Editing an antibody against a Rho-binding antiterminator

The target was the Rho-binding antiterminator from Alteromonas sp. 5E99-2: MISCSDYDYIELVCLYKMTVELHFEGFSIIGVAHDTKRNSELLEGIQLIIEDDVQWYPLDTLLAMTAITKNTFFQHLEFSH

The starting antibody Fv, with heavy and light chains each numbered sequentially: VH: QVQLQQPGTELVKPGASVKLSCKASGYTFTSFNIHWVKQRPGQGLEWIGHIYPGDGFTNYNEKFKRMATLTVDKSSSTAYMQLSSLTSEDSAVYYCARGGDDLQFAMGYWGQGTSVTVSS VL: EIQMTQTTSSLSASLGDRVTISCRASQDIDEHLNWYQQKPDGTVKLLIYYADDLQSGVPSRFSGSGSGTDYSLTISNLEQEDIATYFCQQIHGYPLTFGGGTKLEIK

The predicted pose of the binder on its target:
Amino acid sequence: MISCSDYDYIELVCLYKMTVELHFEGFSIIGVAHDTKRNSELLEGIQLIIEDDVQWYPLDTLLAMTAITKNTFFQHLEFSH
Amino acid sequence: QVQLQQPGTELVKPGASVKLSCKASGYTFTSFNIHWVKQRPGQGLEWIGHIYPGDGFTNYNEKFKRMATLTVDKSSSTAYMQLSSLTSEDSAVYYCARGGDDLQFAMGYWGQGTSVTVSS
Amino acid sequence: EIQMTQTTSSLSASLGDRVTISCRASQDIDEHLNWYQQKPDGTVKLLIYYADDLQSGVPSRFSGSGSGTDYSLTISNLEQEDIATYFCQQIHGYPLTFGGGTKLEIK
Repeated sequence: MISCSDYDYIELVCLYKMTVELHFEGFSIIGVAHDTKRNSELLEGIQLIIEDDVQWYPLDTLLAMTAITKNTFFQHLEFSH
Repeated sequence: QVQLQQPGTELVKPGASVKLSCKASGYTFTSFNIHWVKQRPGQGLEWIGHIYPGDGFTNYNEKFKRMATLTVDKSSSTAYMQLSSLTSEDSAVYYCARGGDDLQFAMGYWGQGTSVTVSS
Repeated sequence: EIQMTQTTSSLSASLGDRVTISCRASQDIDEHLNWYQQKPDGTVKLLIYYADDLQSGVPSRFSGSGSGTDYSLTISNLEQEDIATYFCQQIHGYPLTFGGGTKLEIK
């Protein structure tokens, strides 16, 4: 489970619609952060927009996030679970 | 001062492999992406992939995924790219570059490049 | 994959001139664009990131502009050392891609 302070950054990138690189176990992806959402199994995830498609990724496998959009909040974050 | 040292030239036979080095100094090696870029003679730049030395995670341009392997040695602050099954079309200059101070996906500091020649 | 197009492959200008190099993306890249300079000896340097932010140590005669799909690098008061090839690069999506380059020569 991502800490409350780490989760605030997930909500922040969604609020500002930032383009981010997300490192998951086994792959990474670039997309526009859209929203957070639980799936039908009640897993918490992030929605990214990639080439106009909304894609959902579970947060429990998220290892790191790198900002691509210019911002004053962070450049790179490593998440602890 | 941030520096990335690359050997100047490599001569390789067709079908062989080569391991190119990129020795970093002047900064905390584990905190910045290392990108690799190919340039054929007289042509433009192609992004091969990047590695984050802090955790060893990589991402590749799909075009290069079957032939390129990125690794790091944290103890020597050196990034490596192994290129396998080389053909004459792989003759090129190969650059390493570190992410920028403010943006990891800006290539803020570049090596001088290694010229790889594949010939029989 | 996001394609970057630099329609002008080479141009010539005189010392002291102002030149503009154009770059077009195949989709909106939200100013997620960098500019690089490659000298004739192969040395590559970052000039501009985030479309218009000047990299440390780069002369202020270099500037970037643009939004959406259309971006430009402007060099004012050309100097001899500005002989180089200039590349744009998008970082909005994987794979990262470069424009084809614009070679600048001084008459």

All structures and effects on binding here were predicted from computer models, and none was measured.

The first variant made the edit light D53E in the starting design, which served as the initial reference. This aspartate in CDR-L2 formed a salt bridge with target K70. The edit was predicted to be harmless, with no clear gain, and was not kept. Glutamate made the same salt bridge, suggesting that the flexible lysine could meet an acid of either length.

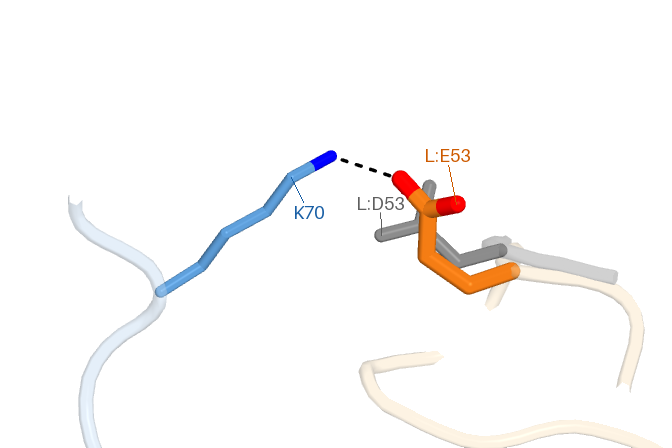
Light D53E beside target K70, with the old side chain in gray, the new one in orange and the target in blue. Throughout, dashed lines are the polar contacts of just the one model drawn; the description keeps to bonds found in a majority of the models.

Heavy F57R changed a CDR-H2 phenylalanine that lay against target H23, G26, F27 and S28. Predicted affinity was far lower. The variant could not be placed reliably on the target, so its contacts are unknown, though a long, charged side chain may have been a poor match for this largely uncharged patch.

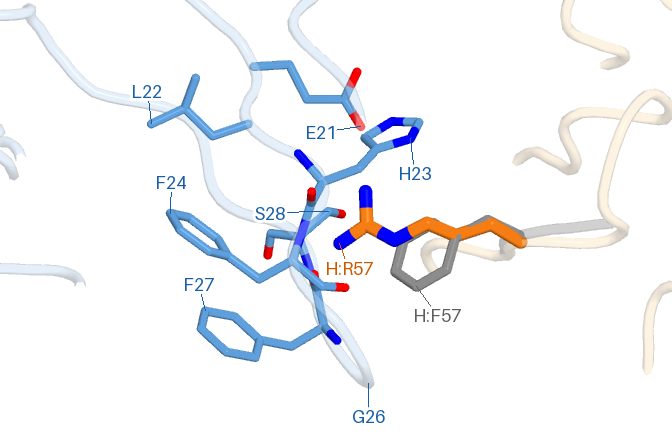
Heavy F57R laid onto the reference pose, with target E21, L22, H23, F24, G26, F27 and S28.

In CDR-L3, light Y94R replaced a tyrosine that hydrogen-bonded to target E21 and S28 and also rested against I29 and I30. This was predicted to be very harmful, and no dependable complex emerged. Arginine might seem a natural partner for E21, but a nearby opposite charge was evidently not enough.

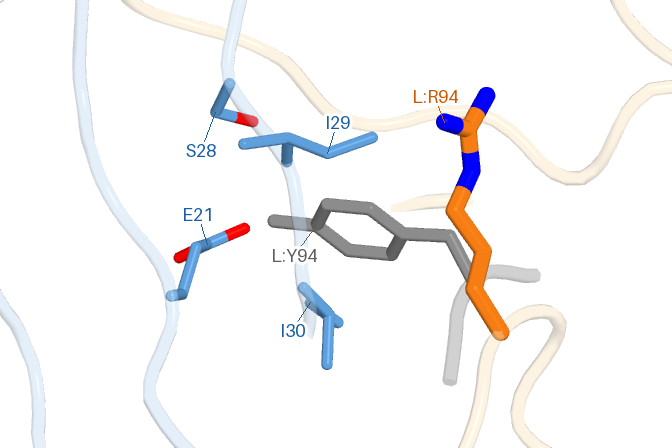
Light Y94R near target E21, S28, I29 and I30.

Further along that loop, light L96F enlarged a leucine that only grazed target I30. The edit was predicted to impair binding. The phenylalanine did settle against I30, but light Y94 lost contact with target I29, and the backbone of heavy L103 lost its hydrogen bond to target Q75. The extra bulk probably gained its local contact by shifting the interface around it.

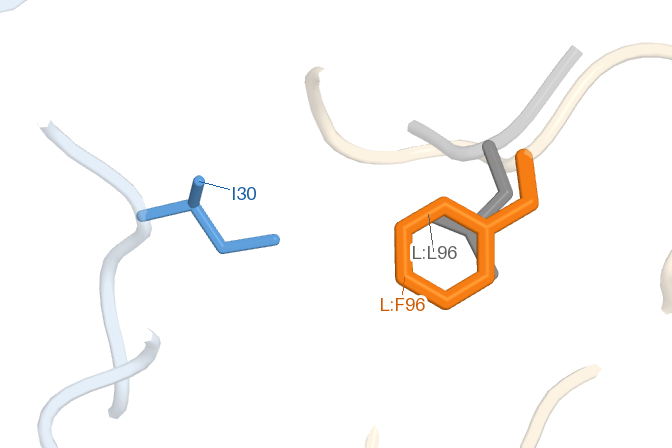
Light L96F next to target I30.

Heavy F57L put a leucine in place of the ring lying against target H23, G26, F27 and S28. Predicted affinity was higher, and this variant became the reference. Of those partners the leucine kept only H23, while heavy Y52 gained a hydrogen bond to target H76. A smaller nonpolar side chain may have let CDR-H2 sit more comfortably, even though it covered less of the target.

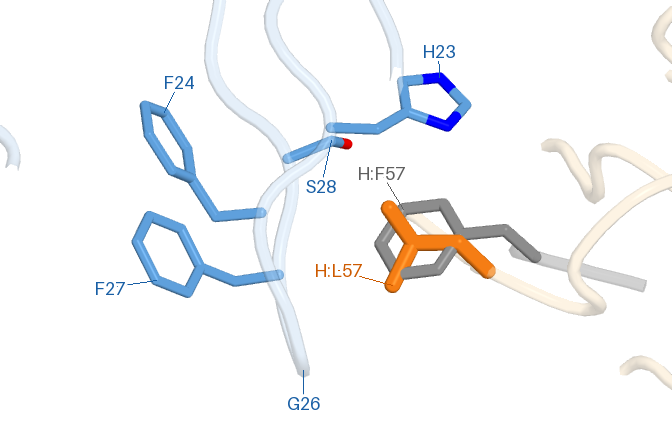
Heavy F57L with target H23, F24, G26, F27 and S28.

With that leucine in place, light Y94N exchanged the tyrosine, still bonded to target E21 and S28 and touching I29 and I30, for a small amide. Predicted affinity was about the same, and the reference stood. Asparagine touched only I30. Heavy H50 and heavy N59 both picked up hydrogen bonds to target E21, although N59 gave up its bonds to target S28 and light H32 lost contact with target T19. The heavy chain appeared to take over E21, with gains and losses roughly cancelling.

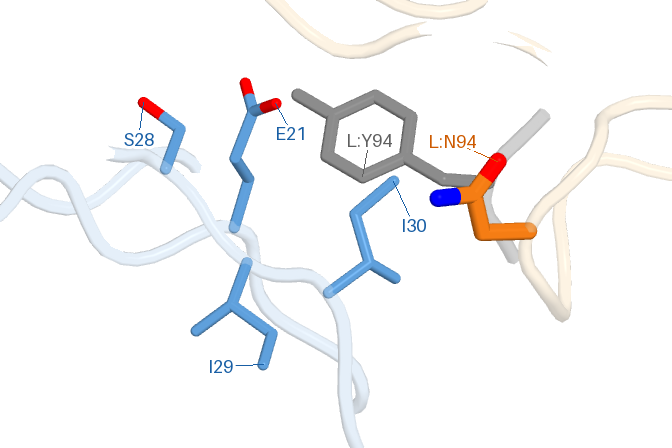
Light Y94N with target E21, S28, I29 and I30.

Heavy L57Q placed a polar side chain where the leucine touched target H23. It was predicted to be harmless but no real help, so leucine stayed. Glutamine kept the H23 contact, reached target F27 and hydrogen-bonded to the backbone of target F24 and F27. Those bonds may only have repaid the cost of taking the polar groups out of water.

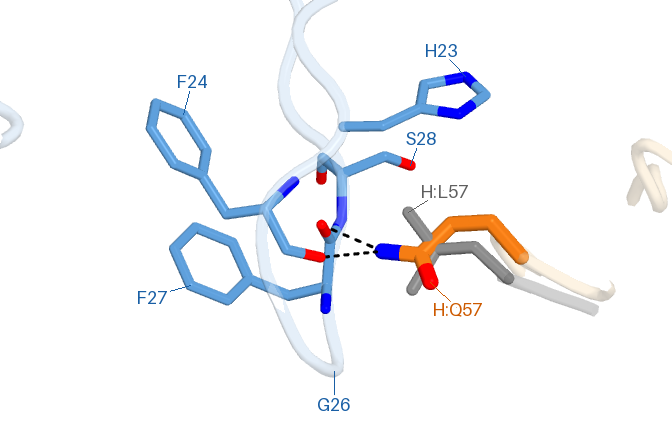
Heavy L57Q with target H23, F24, G26, F27 and S28.

Light Y94H substituted a smaller ring for the tyrosine that bonded to target E21 and S28 and lay along I29 and I30. This was predicted to improve binding, and the new reference carried heavy F57L + light Y94H. Histidine touched only I30, and the heavy chain's contacts rearranged. Heavy H50 bonded to target E21, and heavy D55 bonded to target H76 while coming close to the like charge of target E78. Heavy Y52 lost its bonds to H76 and E78, and heavy N59 lost its bond to the backbone of target S28. Asparagine had also allowed the H50 bond, so that alone cannot explain the gain. Perhaps the compact ring fitted I30 better while still leaving room around E21.

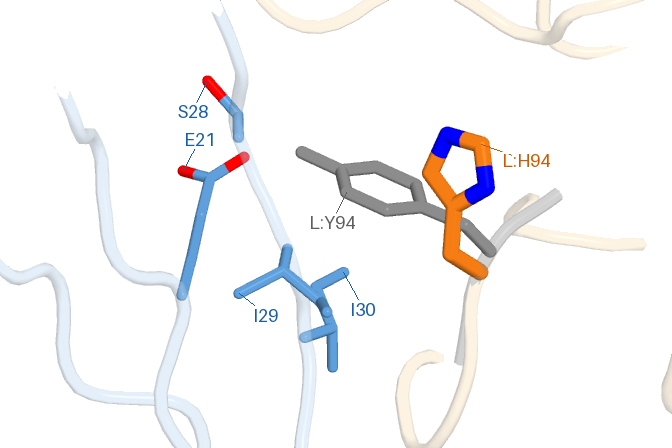
Light Y94H with target E21, S28, I29 and I30.

In CDR-L1, light H32Y altered a histidine that sat against target T19, I68 and T69 and hydrogen-bonded to T69. Predicted affinity fell sharply. The modelling gave no trustworthy arrangement of the complex, but tyrosine may have been too long for the space and unable to reproduce the bond to T69.

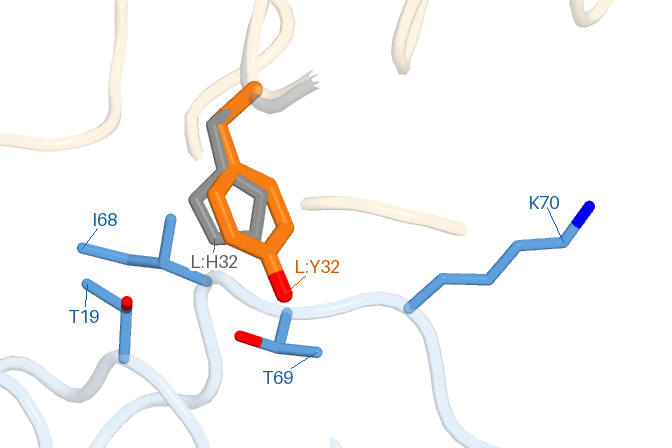
Light H32Y laid onto the reference pose, with target T19, I68, T69 and K70.

Heavy N33F introduced a ring at a CDR-H1 position that had no consistent contact with the target. The predicted effect was neutral, and the edit was not carried forward. Phenylalanine reached target T66, which heavy Q104 and F105 already touched, so there may have been little left to gain by covering it further.

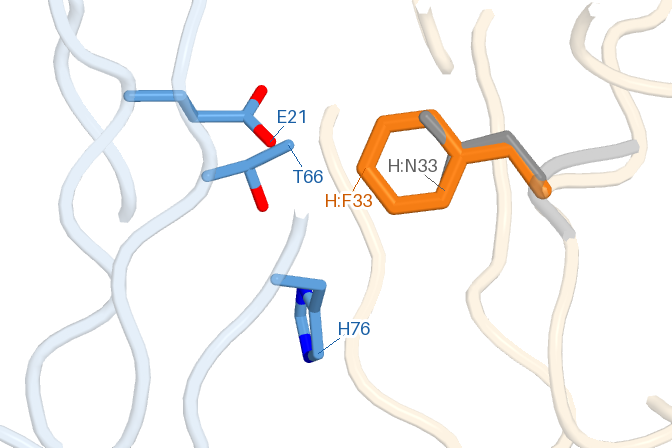
Heavy N33F with target E21, T66 and H76.

Light Y50P changed a CDR-L2 tyrosine that lay along target I68, T69 and K70 and hydrogen-bonded to their backbone. It was predicted to impair binding severely, and the variant's position on the target was left uncertain. Proline offers neither a broad aromatic face nor a hydrogen-bond donor, and it constrains the backbone. Any of these could have loosened the hold on that target loop.

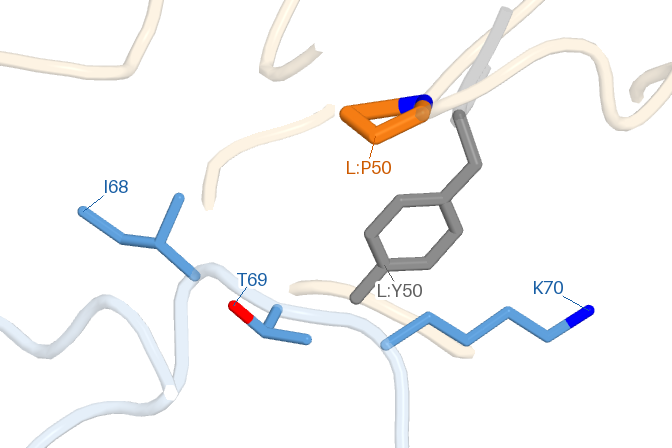
Light Y50P with target I68, T69 and K70.

Back in CDR-H2, heavy D55A trimmed an aspartate that bonded to target H76 and pressed against the similarly charged target E78. Predicted affinity was much lower, with no reliable structure of the complex. The bond to H76, or the aspartate's part in shaping its own loop, probably outweighed any repulsion from E78.

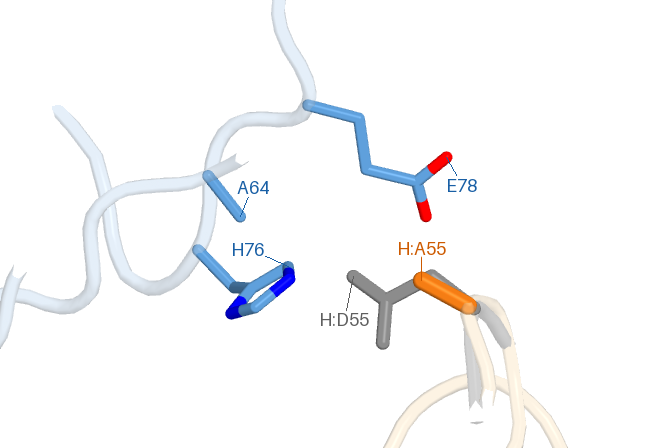
Heavy D55A laid onto the reference pose, with target A64, H76 and E78.

Light H32K put a flexible, charged side chain in place of the histidine that touched target T19, I68 and T69 and bonded to T69. The edit was predicted to be strongly harmful. Lysine bonded to T19 and still touched T69, but the T69 bond and the I68 contact were gone. Light Y50 also lost its bonds to the backbone of target I68 and T69. Together with the tyrosine result, this suggested that histidine's particular size and bonding geometry helped seat the light chain on this loop.

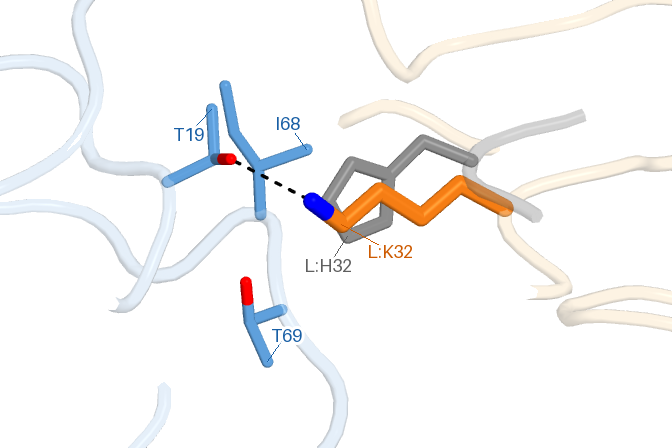
Light H32K with target T19, I68 and T69.

In CDR-H3, heavy G100F added a large side chain to a glycine that just brushed target Q75. Predicted affinity dropped steeply, and the variant found no well-defined place on the target. So slight a contact does not explain the result. The loop may have needed glycine's backbone freedom, or simply had no room for a ring.

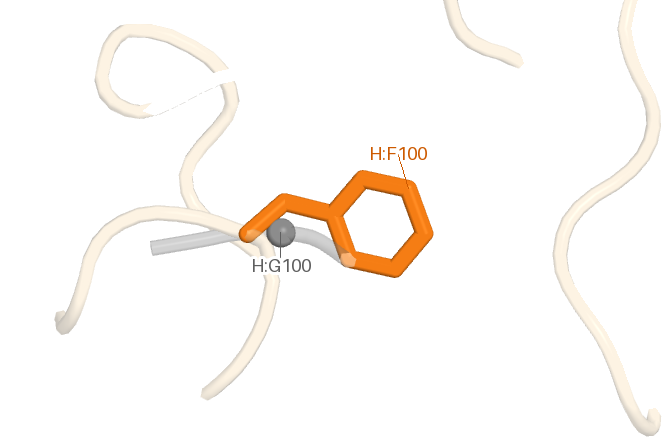
Close-up of heavy G100F, with no target residue near enough to be drawn.

Heavy L57Q was then tried on the reference containing light H94, where the leucine touched target L63 as well as H23. This time it was predicted to be very harmful, and no convincing complex was obtained. The same edit had been neutral alongside light Y94. The change at light 94 had apparently moved heavy 57 into more hydrophobic surroundings, where an amide was less welcome.

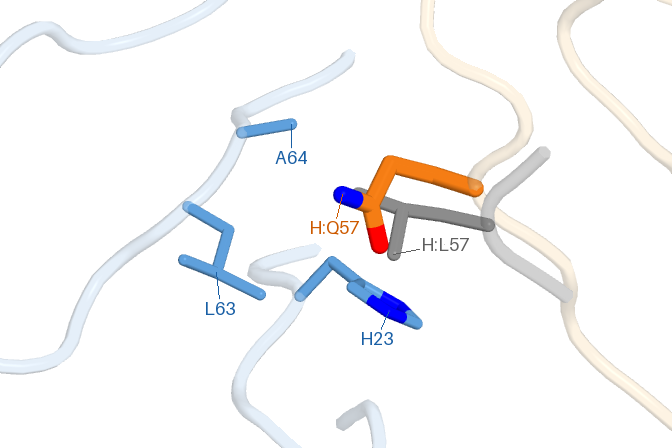
Heavy L57Q with target H23, L63 and A64.

Heavy F105L shortened a CDR-H3 phenylalanine that spanned target E21, T66 and I68. It was predicted to impair binding greatly. Leucine kept E21 and I68 but missed T66. Elsewhere, light H94 gained a bond to target E21, and heavy N59 gained one to target S28 while losing its packing against E21. The bonds from the heavy T58 backbone to target S28 and from light Y50 to the target T69 backbone disappeared. The full ring seemed to act as a central support for contacts made by both chains.

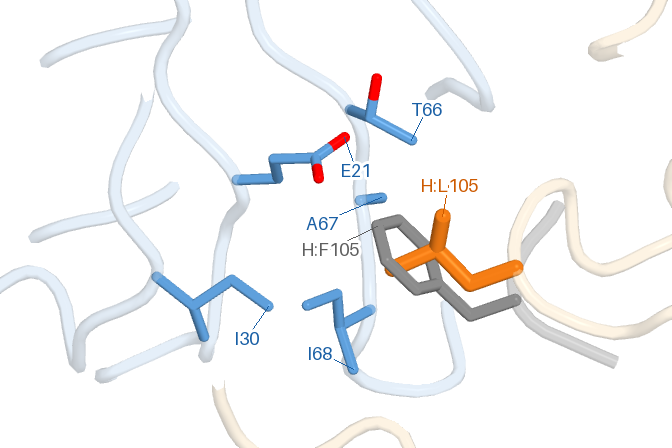
Heavy F105L with target E21, I30, T66, A67 and I68.

Heavy Y52R swapped in a positive charge for the CDR-H2 tyrosine resting against target H76. Predicted affinity was far lower, and the model could not settle on how the variant would sit. Although target E78 was nearby, arginine may have been a poor substitute for the aromatic ring against H76.

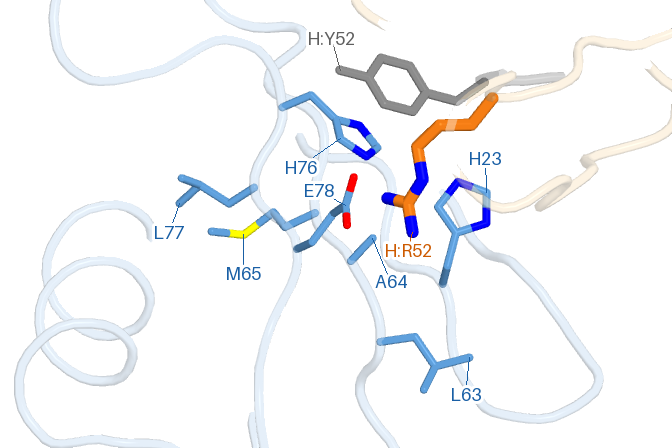
Heavy Y52R laid onto the reference pose, with target H23, L63, A64, M65, H76, L77 and E78.

Heavy L57F restored the original phenylalanine in place of the leucine touching target H23 and L63, leaving light Y94H as the only difference from the start. The reversal was predicted to be highly harmful. The ring kept both contacts and added target A64, so lost contacts do not explain the drop. Its bulk may have hindered the fit of CDR-H2, consistent with leucine being favored here with either tyrosine or histidine at light 94.

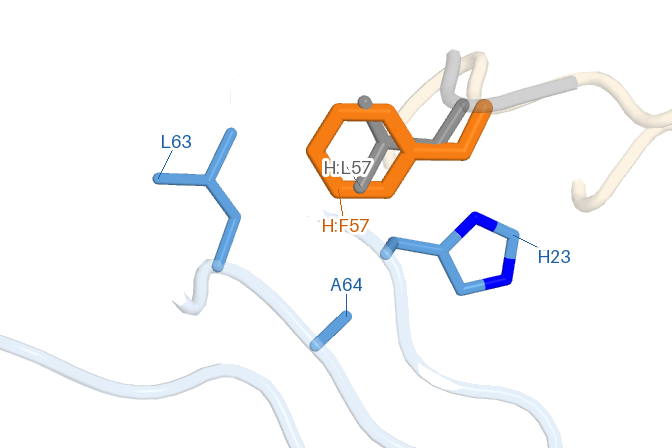
Heavy L57F with target H23, L63 and A64.

The best design overall was therefore heavy F57L + light Y94H. Its predicted affinity was far higher than that of the start, though confidence in the modelled interface was only moderate.

Its sequence was: VH: QVQLQQPGTELVKPGASVKLSCKASGYTFTSFNIHWVKQRPGQGLEWIGHIYPGDGLTNYNEKFKRMATLTVDKSSSTAYMQLSSLTSEDSAVYYCARGGDDLQFAMGYWGQGTSVTVSS VL: EIQMTQTTSSLSASLGDRVTISCRASQDIDEHLNWYQQKPDGTVKLLIYYADDLQSGVPSRFSGSGSGTDYSLTISNLEQEDIATYFCQQIHGHPLTFGGGTKLEIK

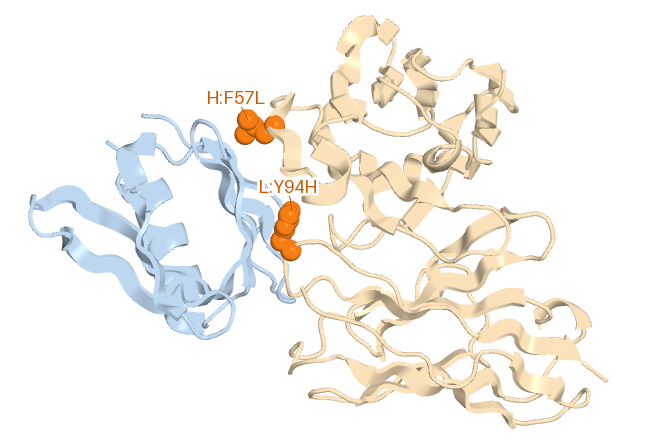
The whole final complex, with the target in pale blue, the binder in pale orange and the side chains that differ from the start as orange spheres.

Against this target, the predictions favor a firm hold on the loop from target I68 to K70, with histidine at light 32 and tyrosine at light 50. Light 53 supplies an acid for target K70, and either aspartate or glutamate served. On the neighboring strands, they favor phenylalanine at heavy 105 across target E21, T66 and I68. Around target H76 they favor tyrosine at heavy 52 and aspartate at heavy 55, despite the nearby E78, and within CDR-H3 they favor keeping glycine at heavy 100.

The predicted gains came from smaller side chains at two positions: a medium-sized nonpolar leucine at heavy 57, against target H23 and L63, and a compact histidine at light 94, against target I30, with target E21 left to heavy H50 and N59. The predictions argue against extra bulk at light 32, light 96 or heavy 100, against glutamine at heavy 57 once light H94 is present, and against long positive side chains at heavy 52, heavy 57, light 32 or light 94, even where a target glutamate lies close by.